The target was an acyl-CoA thioester hydrolase.

Target sequence: MTGSMTEEFGVQGEWTLAKRHTIRWAECDLYGHVNHAAYLIMFEDMRIEHWASLGQVLRADAPGPVVAKLEARYVRAIGFQEEVLLTLRCPSLRRTSYVHDYAVWKNGLVFECQALLVCVKDGVSTPIPDEARRLMVERDGARQA

Starting binder sequence: DSRIIIIIIELEEGGGSARVILIFENFELTRLESSGADVTVNGKSVDIKFGSTEVRVSWDADAKTLTIENLNYSDDDDDD

Co-folded model of the target and the binder:
């Protein structure tokens, strides 16, 4: 994430991934505001990108993240054709789970969400792979909870 | 500021499916539509069951938050 993006969108704090996004009509409800489900879909690619950046693959025979819990806070409404910045960070982890912070920025914070991701293989919680754990701590600054 | 949030939960298991639509106005649940799922409303939360899957949606109007939880997955606490 560049310093110009930080100033342009009013970003606060430090983030691992950032991506520009223009709000589409399909992402809005009848009142022109971005719908809850649309916010979550916006972060799917970034979640996948983050997992891949940890040396991991998304395959049925490999451990992968499942969203176990989402807590979303809606700070300010935004609508169709607004350009925003999407940001993702990994602030903490445990044995089988880790946390993502997601945020949407336009002239400051618009939306934030904390996701609890559980690493799952064959429908069962499994430890975060050693390589992913190491990178979450060393590269992303995740705290072990 | 008037805020409307629509949550759509779609579940599939075996050959069946379920859909639950929750509409919030200013972070209070005002409408709930369900087909195929067992739905229970408990104060500020809704439990949705379909097959082996259980989802809880809860909200806090003062905090302006909505929480969606898949109760099939839990964090294994490892205090090491």
């Amino acid at each position: 994430m560049t310093g110009s993006m930080t100033e342009e969108f009013g970003v606060q704090g430090e983030w691992t991934l950032a991506k520009r996004h223009t709000i589409r009509w399909a992402e809005c409800d009848l009142y022109g505001h971005v719908n809850h489900a649309a916010y979550l879909i916006m972060f799917e690619d970034m979640r996948i990108e983050h997992w891949a950046s940890l040396g991991q693959v998304l395959r049925a025979d490999a451990p992968g993240p499942v969203v176990a819990k989402l807590e979303a806070r809606y700070v300010r409404a935004i609508g169709f054709q607004e350009e925003v910045l999407l940001t993702l960070r990994c602030p903490s982890l445990r044995r089988t789970s880790y946390v993502h912070d997601y945020a949407v920025w336009k002239n400051g914070l618009v939306f934030e969400c904390q996701a609890l991701l559980v690493c799952v293989k064959d429908g069962v919680s499994t430890p975060i792979p050693d390589e992913a754990r190491r990178l979450m701590v060393e590269r992303d600054g995740a705290r072990q909870a | 500021d008037s805020r409307i949030i629509i949550i759509i939960i779609e579940l599939e298991e075996g050959g069946g499916s379920a859909r639950v639509i929750l509409i919030f106005e200013n972070f209070e649940l005002t409408r709930l539509e369900s087909s195929g799922a067992d739905v229970t409303v408990n104060g500020k939360s809704v439990d949705i069951k379909f097959g082996s899957t259980e989802v809880r949606v809860s909200w806090d109007a003062d905090a302006k938050t909505l929480t969606i939880e898949n109760l099939n997955y839990s964090d294994d606490d490892d205090d090491d």

All structures and effects on binding described here came from a structure prediction model, and are presumably reasonable estimates rather than measurements.

## Trial 1: I4D and D75N

In the starting binder, Ile4 of the first strand lay against target Tyr31, while the loop residue Asp75 formed a salt bridge with target Arg94 and touched Leu116. Together, I4D and D75N were expected to leave binding as it was, so the starting binder remained the working design. Neither new residue kept a steady contact, although binder Arg3 reached target His33. The lost interactions may have been dispensable, or offset by this new one.

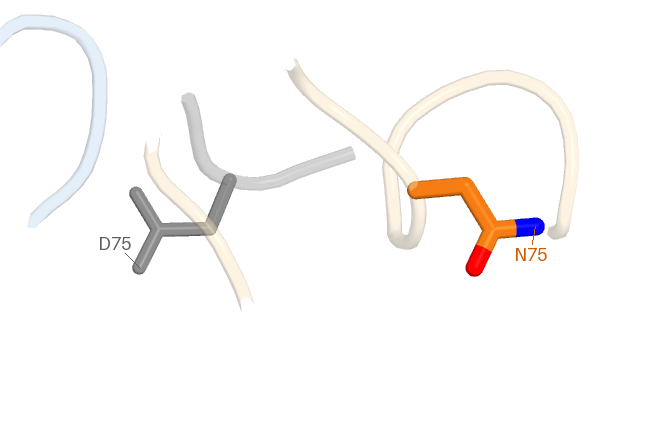
D75N, with the old binder laid onto the new pose and no target residue near enough to draw; in the close-ups, old side chains are gray, new ones orange and target residues blue. Here and below, any dashes link polar atoms that lie close in one sampled model; the discussion ignores those that don't recur across predictions.

## Trial 2: R3I and L66V

Binder Arg3 rested against target Ala77. Leu66, in the binder's seventh strand, shared a backbone hydrogen bond with target Ala72 and leaned on Tyr74. Versus the working design, the R3I and L66V variant was predicted to bind worse, and it was set aside. Ile3 had no lasting partner, and Val66 kept the backbone bond but no longer reached Tyr74. Both side chains were shorter than those they replaced, and this trial could not separate their effects.

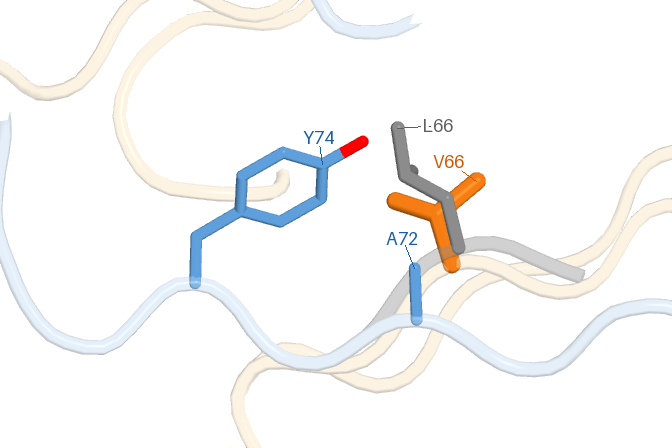
L66V, shown with target Ala72 and Tyr74.

## Trial 3: A63F

A63F altered a binder loop residue that only grazed target Arg73. The computed verdict was neutral, and alanine was retained. Phenylalanine also just brushed Arg73, which suggested that the ring found no surface to bury itself against.

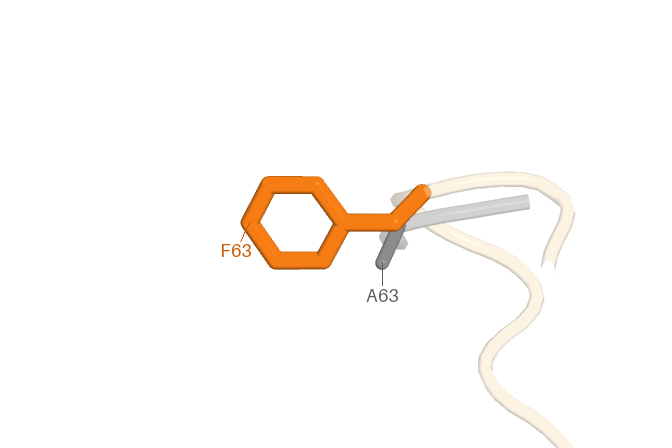
A63F, with no target residue near enough to draw.

## Trial 4: K64R and D76E

Binder Lys64, in the seventh strand, was hydrogen-bonded backbone to backbone with target Tyr74, whereas the loop residue Asp76 had no stable contact. With K64R and D76E, predicted engagement with the target intensified, and this variant became the working design. Arg64 preserved the strand pairing and added a side-chain hydrogen bond to the Tyr74 backbone, while Glu76 remained unengaged. The guanidinium group, a versatile hydrogen-bond donor, offered a plausible explanation, but neither mutation was tested alone.

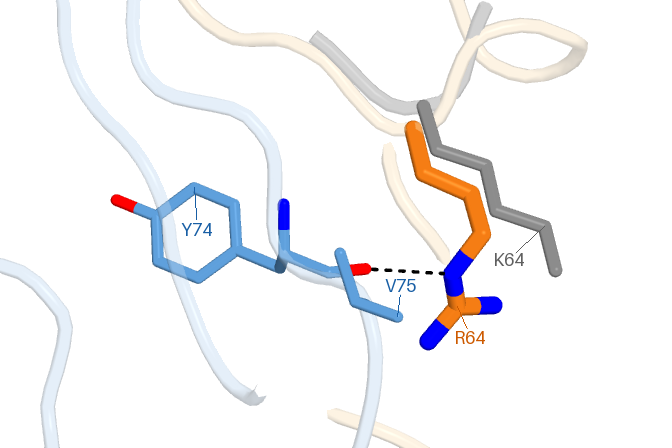
K64R, shown with target Tyr74 and Val75.

## Trial 5: T67F

Thr67, midway along the binder's seventh strand, lay against target Lys69 and Glu71. Put simply, T67F made the modelled binder stick less tightly, and it was rejected. Phe67 touched only Glu71. Binder Glu69 gained a salt bridge with target Lys69, but Thr65 shifted from target Arg73 to Glu71, and Asp78 lost its salt bridge with target Arg95. A bulky ring probably fitted poorly beside these two long, charged side chains.

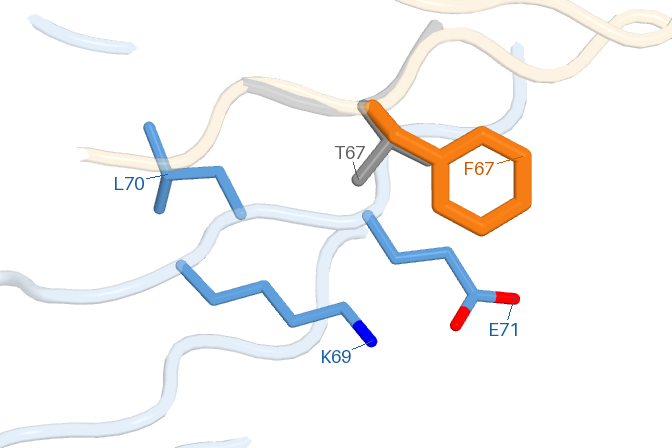
T67F, shown with target Lys69, Leu70 and Glu71.

## Trial 6: N70R

Further along the same binder strand, Asn70 made a backbone hydrogen bond with target Ala68. The N70R mutant was predicted to bind less avidly than the working design and was not kept. The backbone bond survived, but binder Tyr73 lost touch with Ala68, and the salt bridge from binder Asp78 to target Arg95 disappeared. A positive charge may have been unwelcome beside the nonpolar stretch from target Val66 to Ala68.

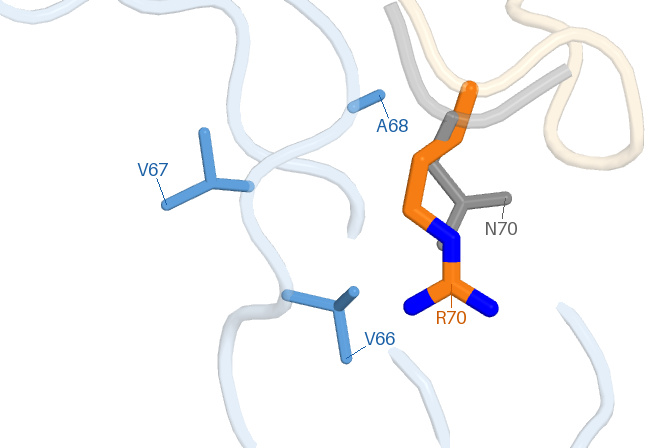
N70R, shown with target Val66, Val67 and Ala68.

## Trial 7: E28K

Glu28, in the binder's third strand, had no persistent contact with the target. The charge reversal E28K was expected to weaken binding, so glutamate stayed. Lys28 made no steady contact either, and the contacts did not explain the result.

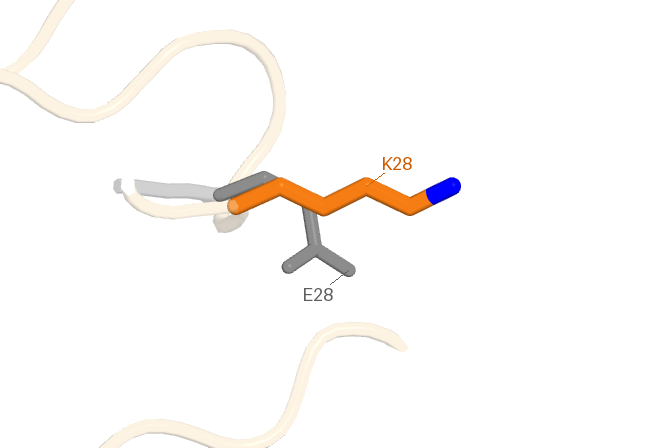
E28K, with no target residue near enough to draw.

## Trial 8: S74E

Ser74, in the loop near the binder's C terminus, made only glancing contact with target Val118. Relative to the working design, S74E bound worse in the model and was discarded. Glu74 found no regular partner. Binder Asp75 gained a hydrogen bond to target Ser97, but Asp78 lost contacts with target Arg94 and Arg95. A larger, charged residue next to a hydrophobic valine may have displaced the acidic tail.

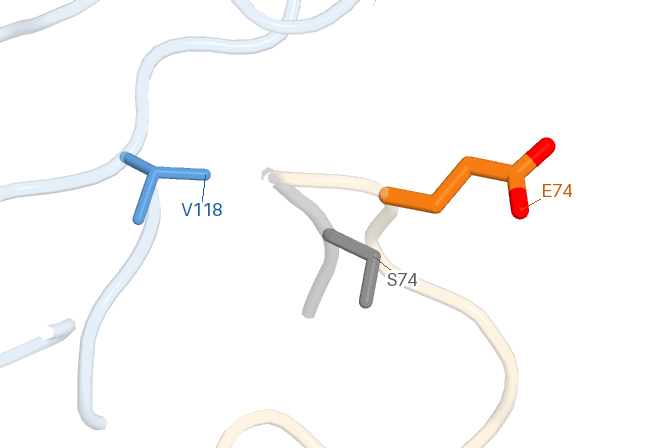
S74E, shown with target Val118.

## Trial 9: N70Y

N70Y returned to binder Asn70 and its backbone bond with target Ala68. The computed verdict was a gain, and the mutation entered the working design. Tyr70 kept that bond and settled against Ala68, taking over a contact from binder Tyr73. In the tail, Asp75 exchanged target Leu116 for a hydrogen bond with Ser97, Glu76 formed a salt bridge with target Arg95, and Asp78 lost a backbone bond to target Arg94. An uncharged ring presumably covered the small, nonpolar alanine better than asparagine or arginine could.

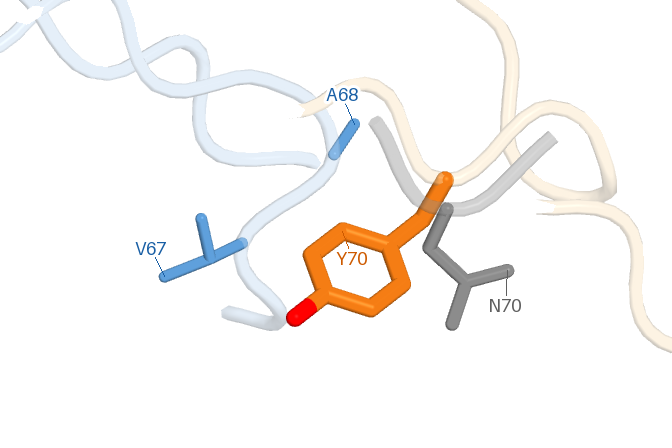
N70Y, shown with target Val67 and Ala68.

## Trial 10: R3E and I4P

In the working design, binder Arg3 lay across target Tyr74 and Ala77, and Ile4 touched target Tyr31. With R3E and I4P, predicted engagement faded, and the pair was dropped. Glu3 left both partners to form a hydrogen bond with target His33, while Pro4 still met Tyr31. Among other shifts, binder Thr65 lost contact with target Ala72. This was the second unfavorable variant lacking Arg3, hinting that its long side chain mattered, although proline could also have distorted the strand.

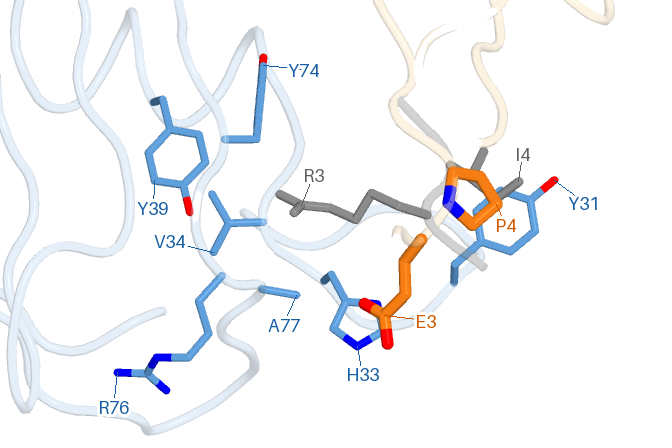
R3E and I4P, shown with nearby target residues including Tyr31, His33, Tyr74 and Ala77.

## Trial 11: T67V

T67V removed the hydroxyl of binder Thr67, which still lay against target Lys69 and Glu71. In simple terms, the binder was predicted to stick just as before, and threonine was retained. Val67 kept both contacts, while the tail traded one interaction with target Arg95 for others nearby. Valine closely resembles threonine in shape, so, taken with T67F, the result suggested that compact size mattered more here than polarity.

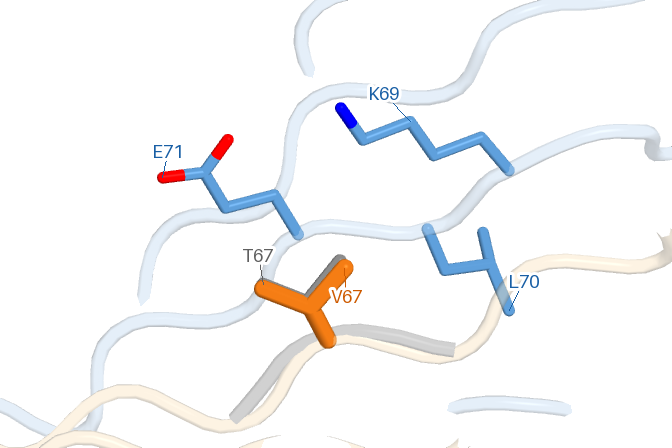
T67V, shown with target Lys69, Leu70 and Glu71.

## Trial 12: E69N and Y70N

Binder Glu69 rested against target Lys69, and Tyr70 both touched target Ala68 and bonded to its backbone. The mutant carrying E69N and Y70N was predicted to bind far less avidly than the working design and was rejected. Both asparagines preserved these local contacts, although binder Asp75 no longer lay against target Ser97 and Glu76 lost its bridge to target Arg95. Reversing the favorable N70Y probably contributed, and removing a negative charge beside Lys69 may have added to the cost. The contacts alone did not account for so large a decline.

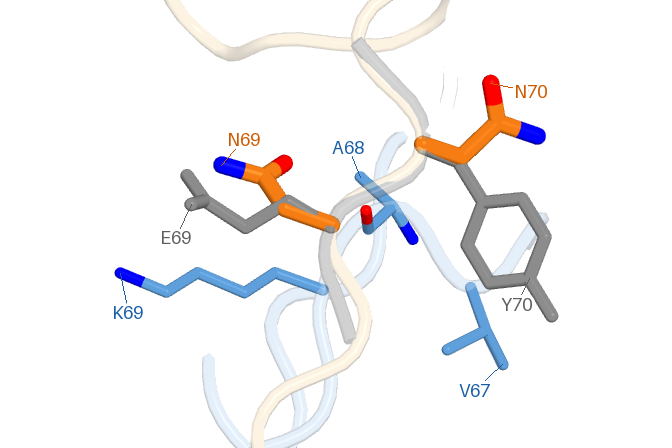
Y70N and E69N, shown with target Val67, Ala68 and Lys69.

## Trial 13: D75N and E76D

In the binder's tail, Asp75 formed a salt bridge with target Arg94 and hydrogen bonds with Thr96 and Ser97, while Glu76 paired with target Arg95. D75N and E76D were expected to leave binding about the same, and the working design stood. Asn75 held no steady contact, and Asp76 merely skimmed target Ser125. As in the first trial, losing the Asp75 interactions carried no evident cost, perhaps because exposed salt bridges on a mobile tail contribute little.

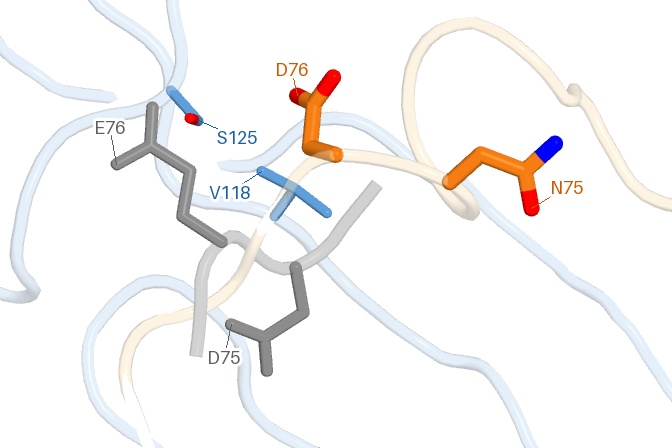
D75N and E76D, with the old binder laid onto the new pose, shown with target Val118 and Ser125.

## Trial 14: L66A

L66A trimmed binder Leu66, which paired with the backbone of target Ala72 and leaned on Tyr74. Compared with the working design, it was predicted to bind about equally well and was not adopted. Ala66 kept the backbone bond, but both it and binder Arg3 lost contact with Tyr74. The position therefore seemed to contribute mainly through its backbone. The decline in the second trial may thus have come from R3I, or from something particular to valine, rather than from the absence of leucine.

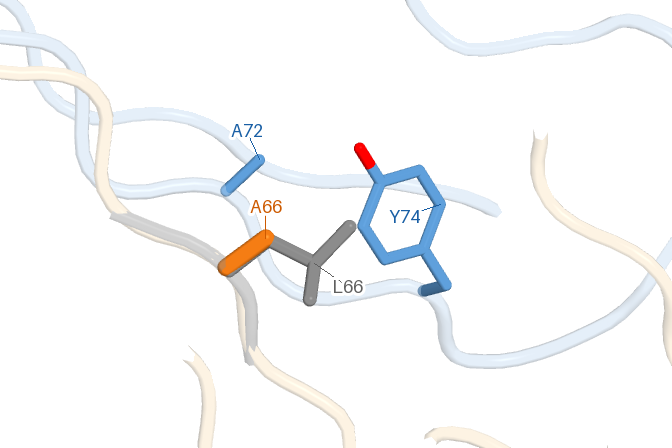
L66A, shown with target Ala72 and Tyr74.

## Trial 15: Y73N

Tyr73, in the binder loop after the seventh strand, touched target Val66 and Val120. For Y73N the computed verdict was neutral, and tyrosine stayed. Asn73 contacted target Val66 and Ala68 and donated a hydrogen bond to the Val67 backbone, while binder Asp75 moved from target Ser97 to Ser125. The new polar bond may have compensated for the lost hydrophobic contact with Val120.

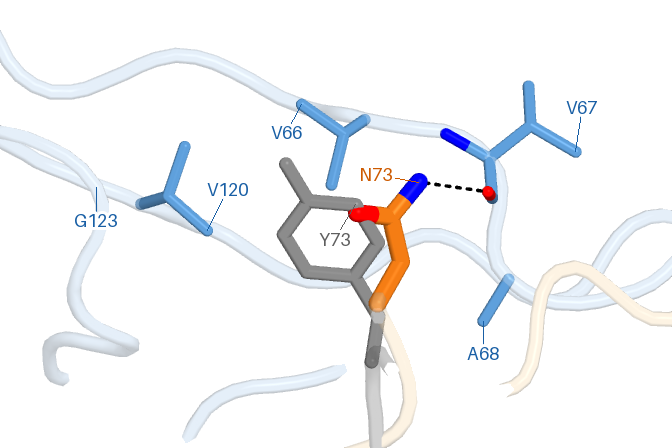
Y73N, shown with target Val66, Val67, Ala68, Val120 and Gly123.

## Trial 16: I8P

Ile8, in the binder's first strand, had no consistent contact with the target. With I8P, modelled engagement intensified, and the variant became the working design. Pro8 nestled against Ala37 in a target helix, and binder Asp78 replaced Glu76 as the salt-bridge partner of target Arg95. Proline usually disrupts strands, but here its constrained ring may have reshaped the backbone enough to bring a nonpolar surface up to the alanine.

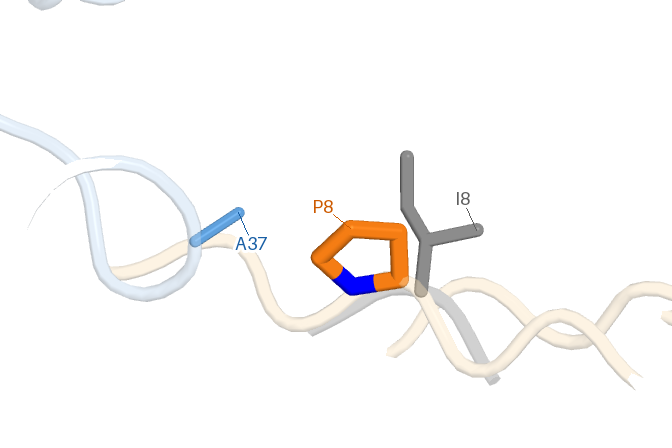
I8P, shown with target Ala37.

## Trial 17: I6V

Binder Ile6, also in the first strand, made marginal contact with target Asp29 and His36. Put simply, I6V left the binder's predicted hold unchanged, and isoleucine was kept. Val6 only grazed His36, so the missing methyl group had probably contributed little.

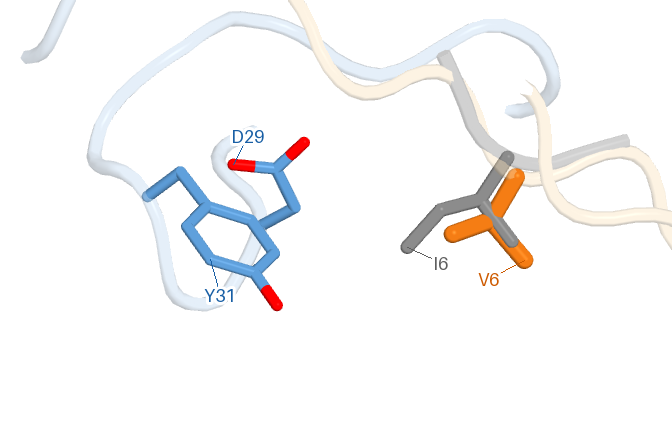
I6V, shown with target Asp29 and Tyr31.

## The final design and the target's preferences

The best design was the one from trial 16, carrying I8P, K64R, N70Y and D76E. It was predicted to bind far better than the starting binder, and its interface was modelled with confidence.

Final binder sequence: DSRIIIIPIELEEGGGSARVILIFENFELTRLESSGADVTVNGKSVDIKFGSTEVRVSWDADARTLTIEYLNYSDEDDDD

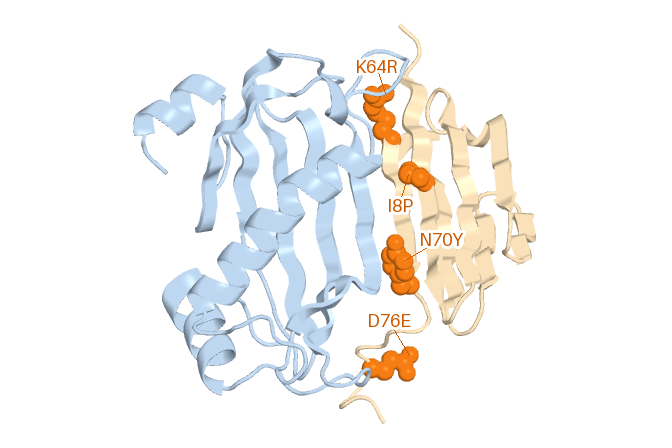
The whole final complex, with the target pale blue, the binder pale orange and the side chains that differ from the start as orange spheres.

The predictions favored a binder that extended the target's sheet, with binder positions 64, 66, 68 and 70 pairing through their backbones with target Tyr74, Ala72, Leu70 and Ala68. Along this strand, they favored tyrosine at 70 over asparagine or arginine, and compact threonine or valine at 67 over phenylalanine. Arginine at 64, introduced together with Glu76, appeared useful for its extra hydrogen bond. Glutamate at 69, beside target Lys69, seemed worth keeping, though it was never changed alone, while position 66 tolerated alanine.

A second contact area came from the binder's first strand, where the models favored proline at 8 against target Ala37 and, less certainly, arginine at 3 across target His33, Tyr74 and Ala77. Binder Ile5 and Phe27 against Tyr74, and Ile7 against target His36, provided hydrophobic contacts that were never varied. Position 73 accepted tyrosine or asparagine, and the individual salt bridges of Asp75 and Glu76 with target Arg94 and Arg95 appeared dispensable. The predictions argued against a bulky ring at binder position 67, arginine at 70, glutamate at 74, lysine at 28 and, most strongly, asparagine at both 69 and 70.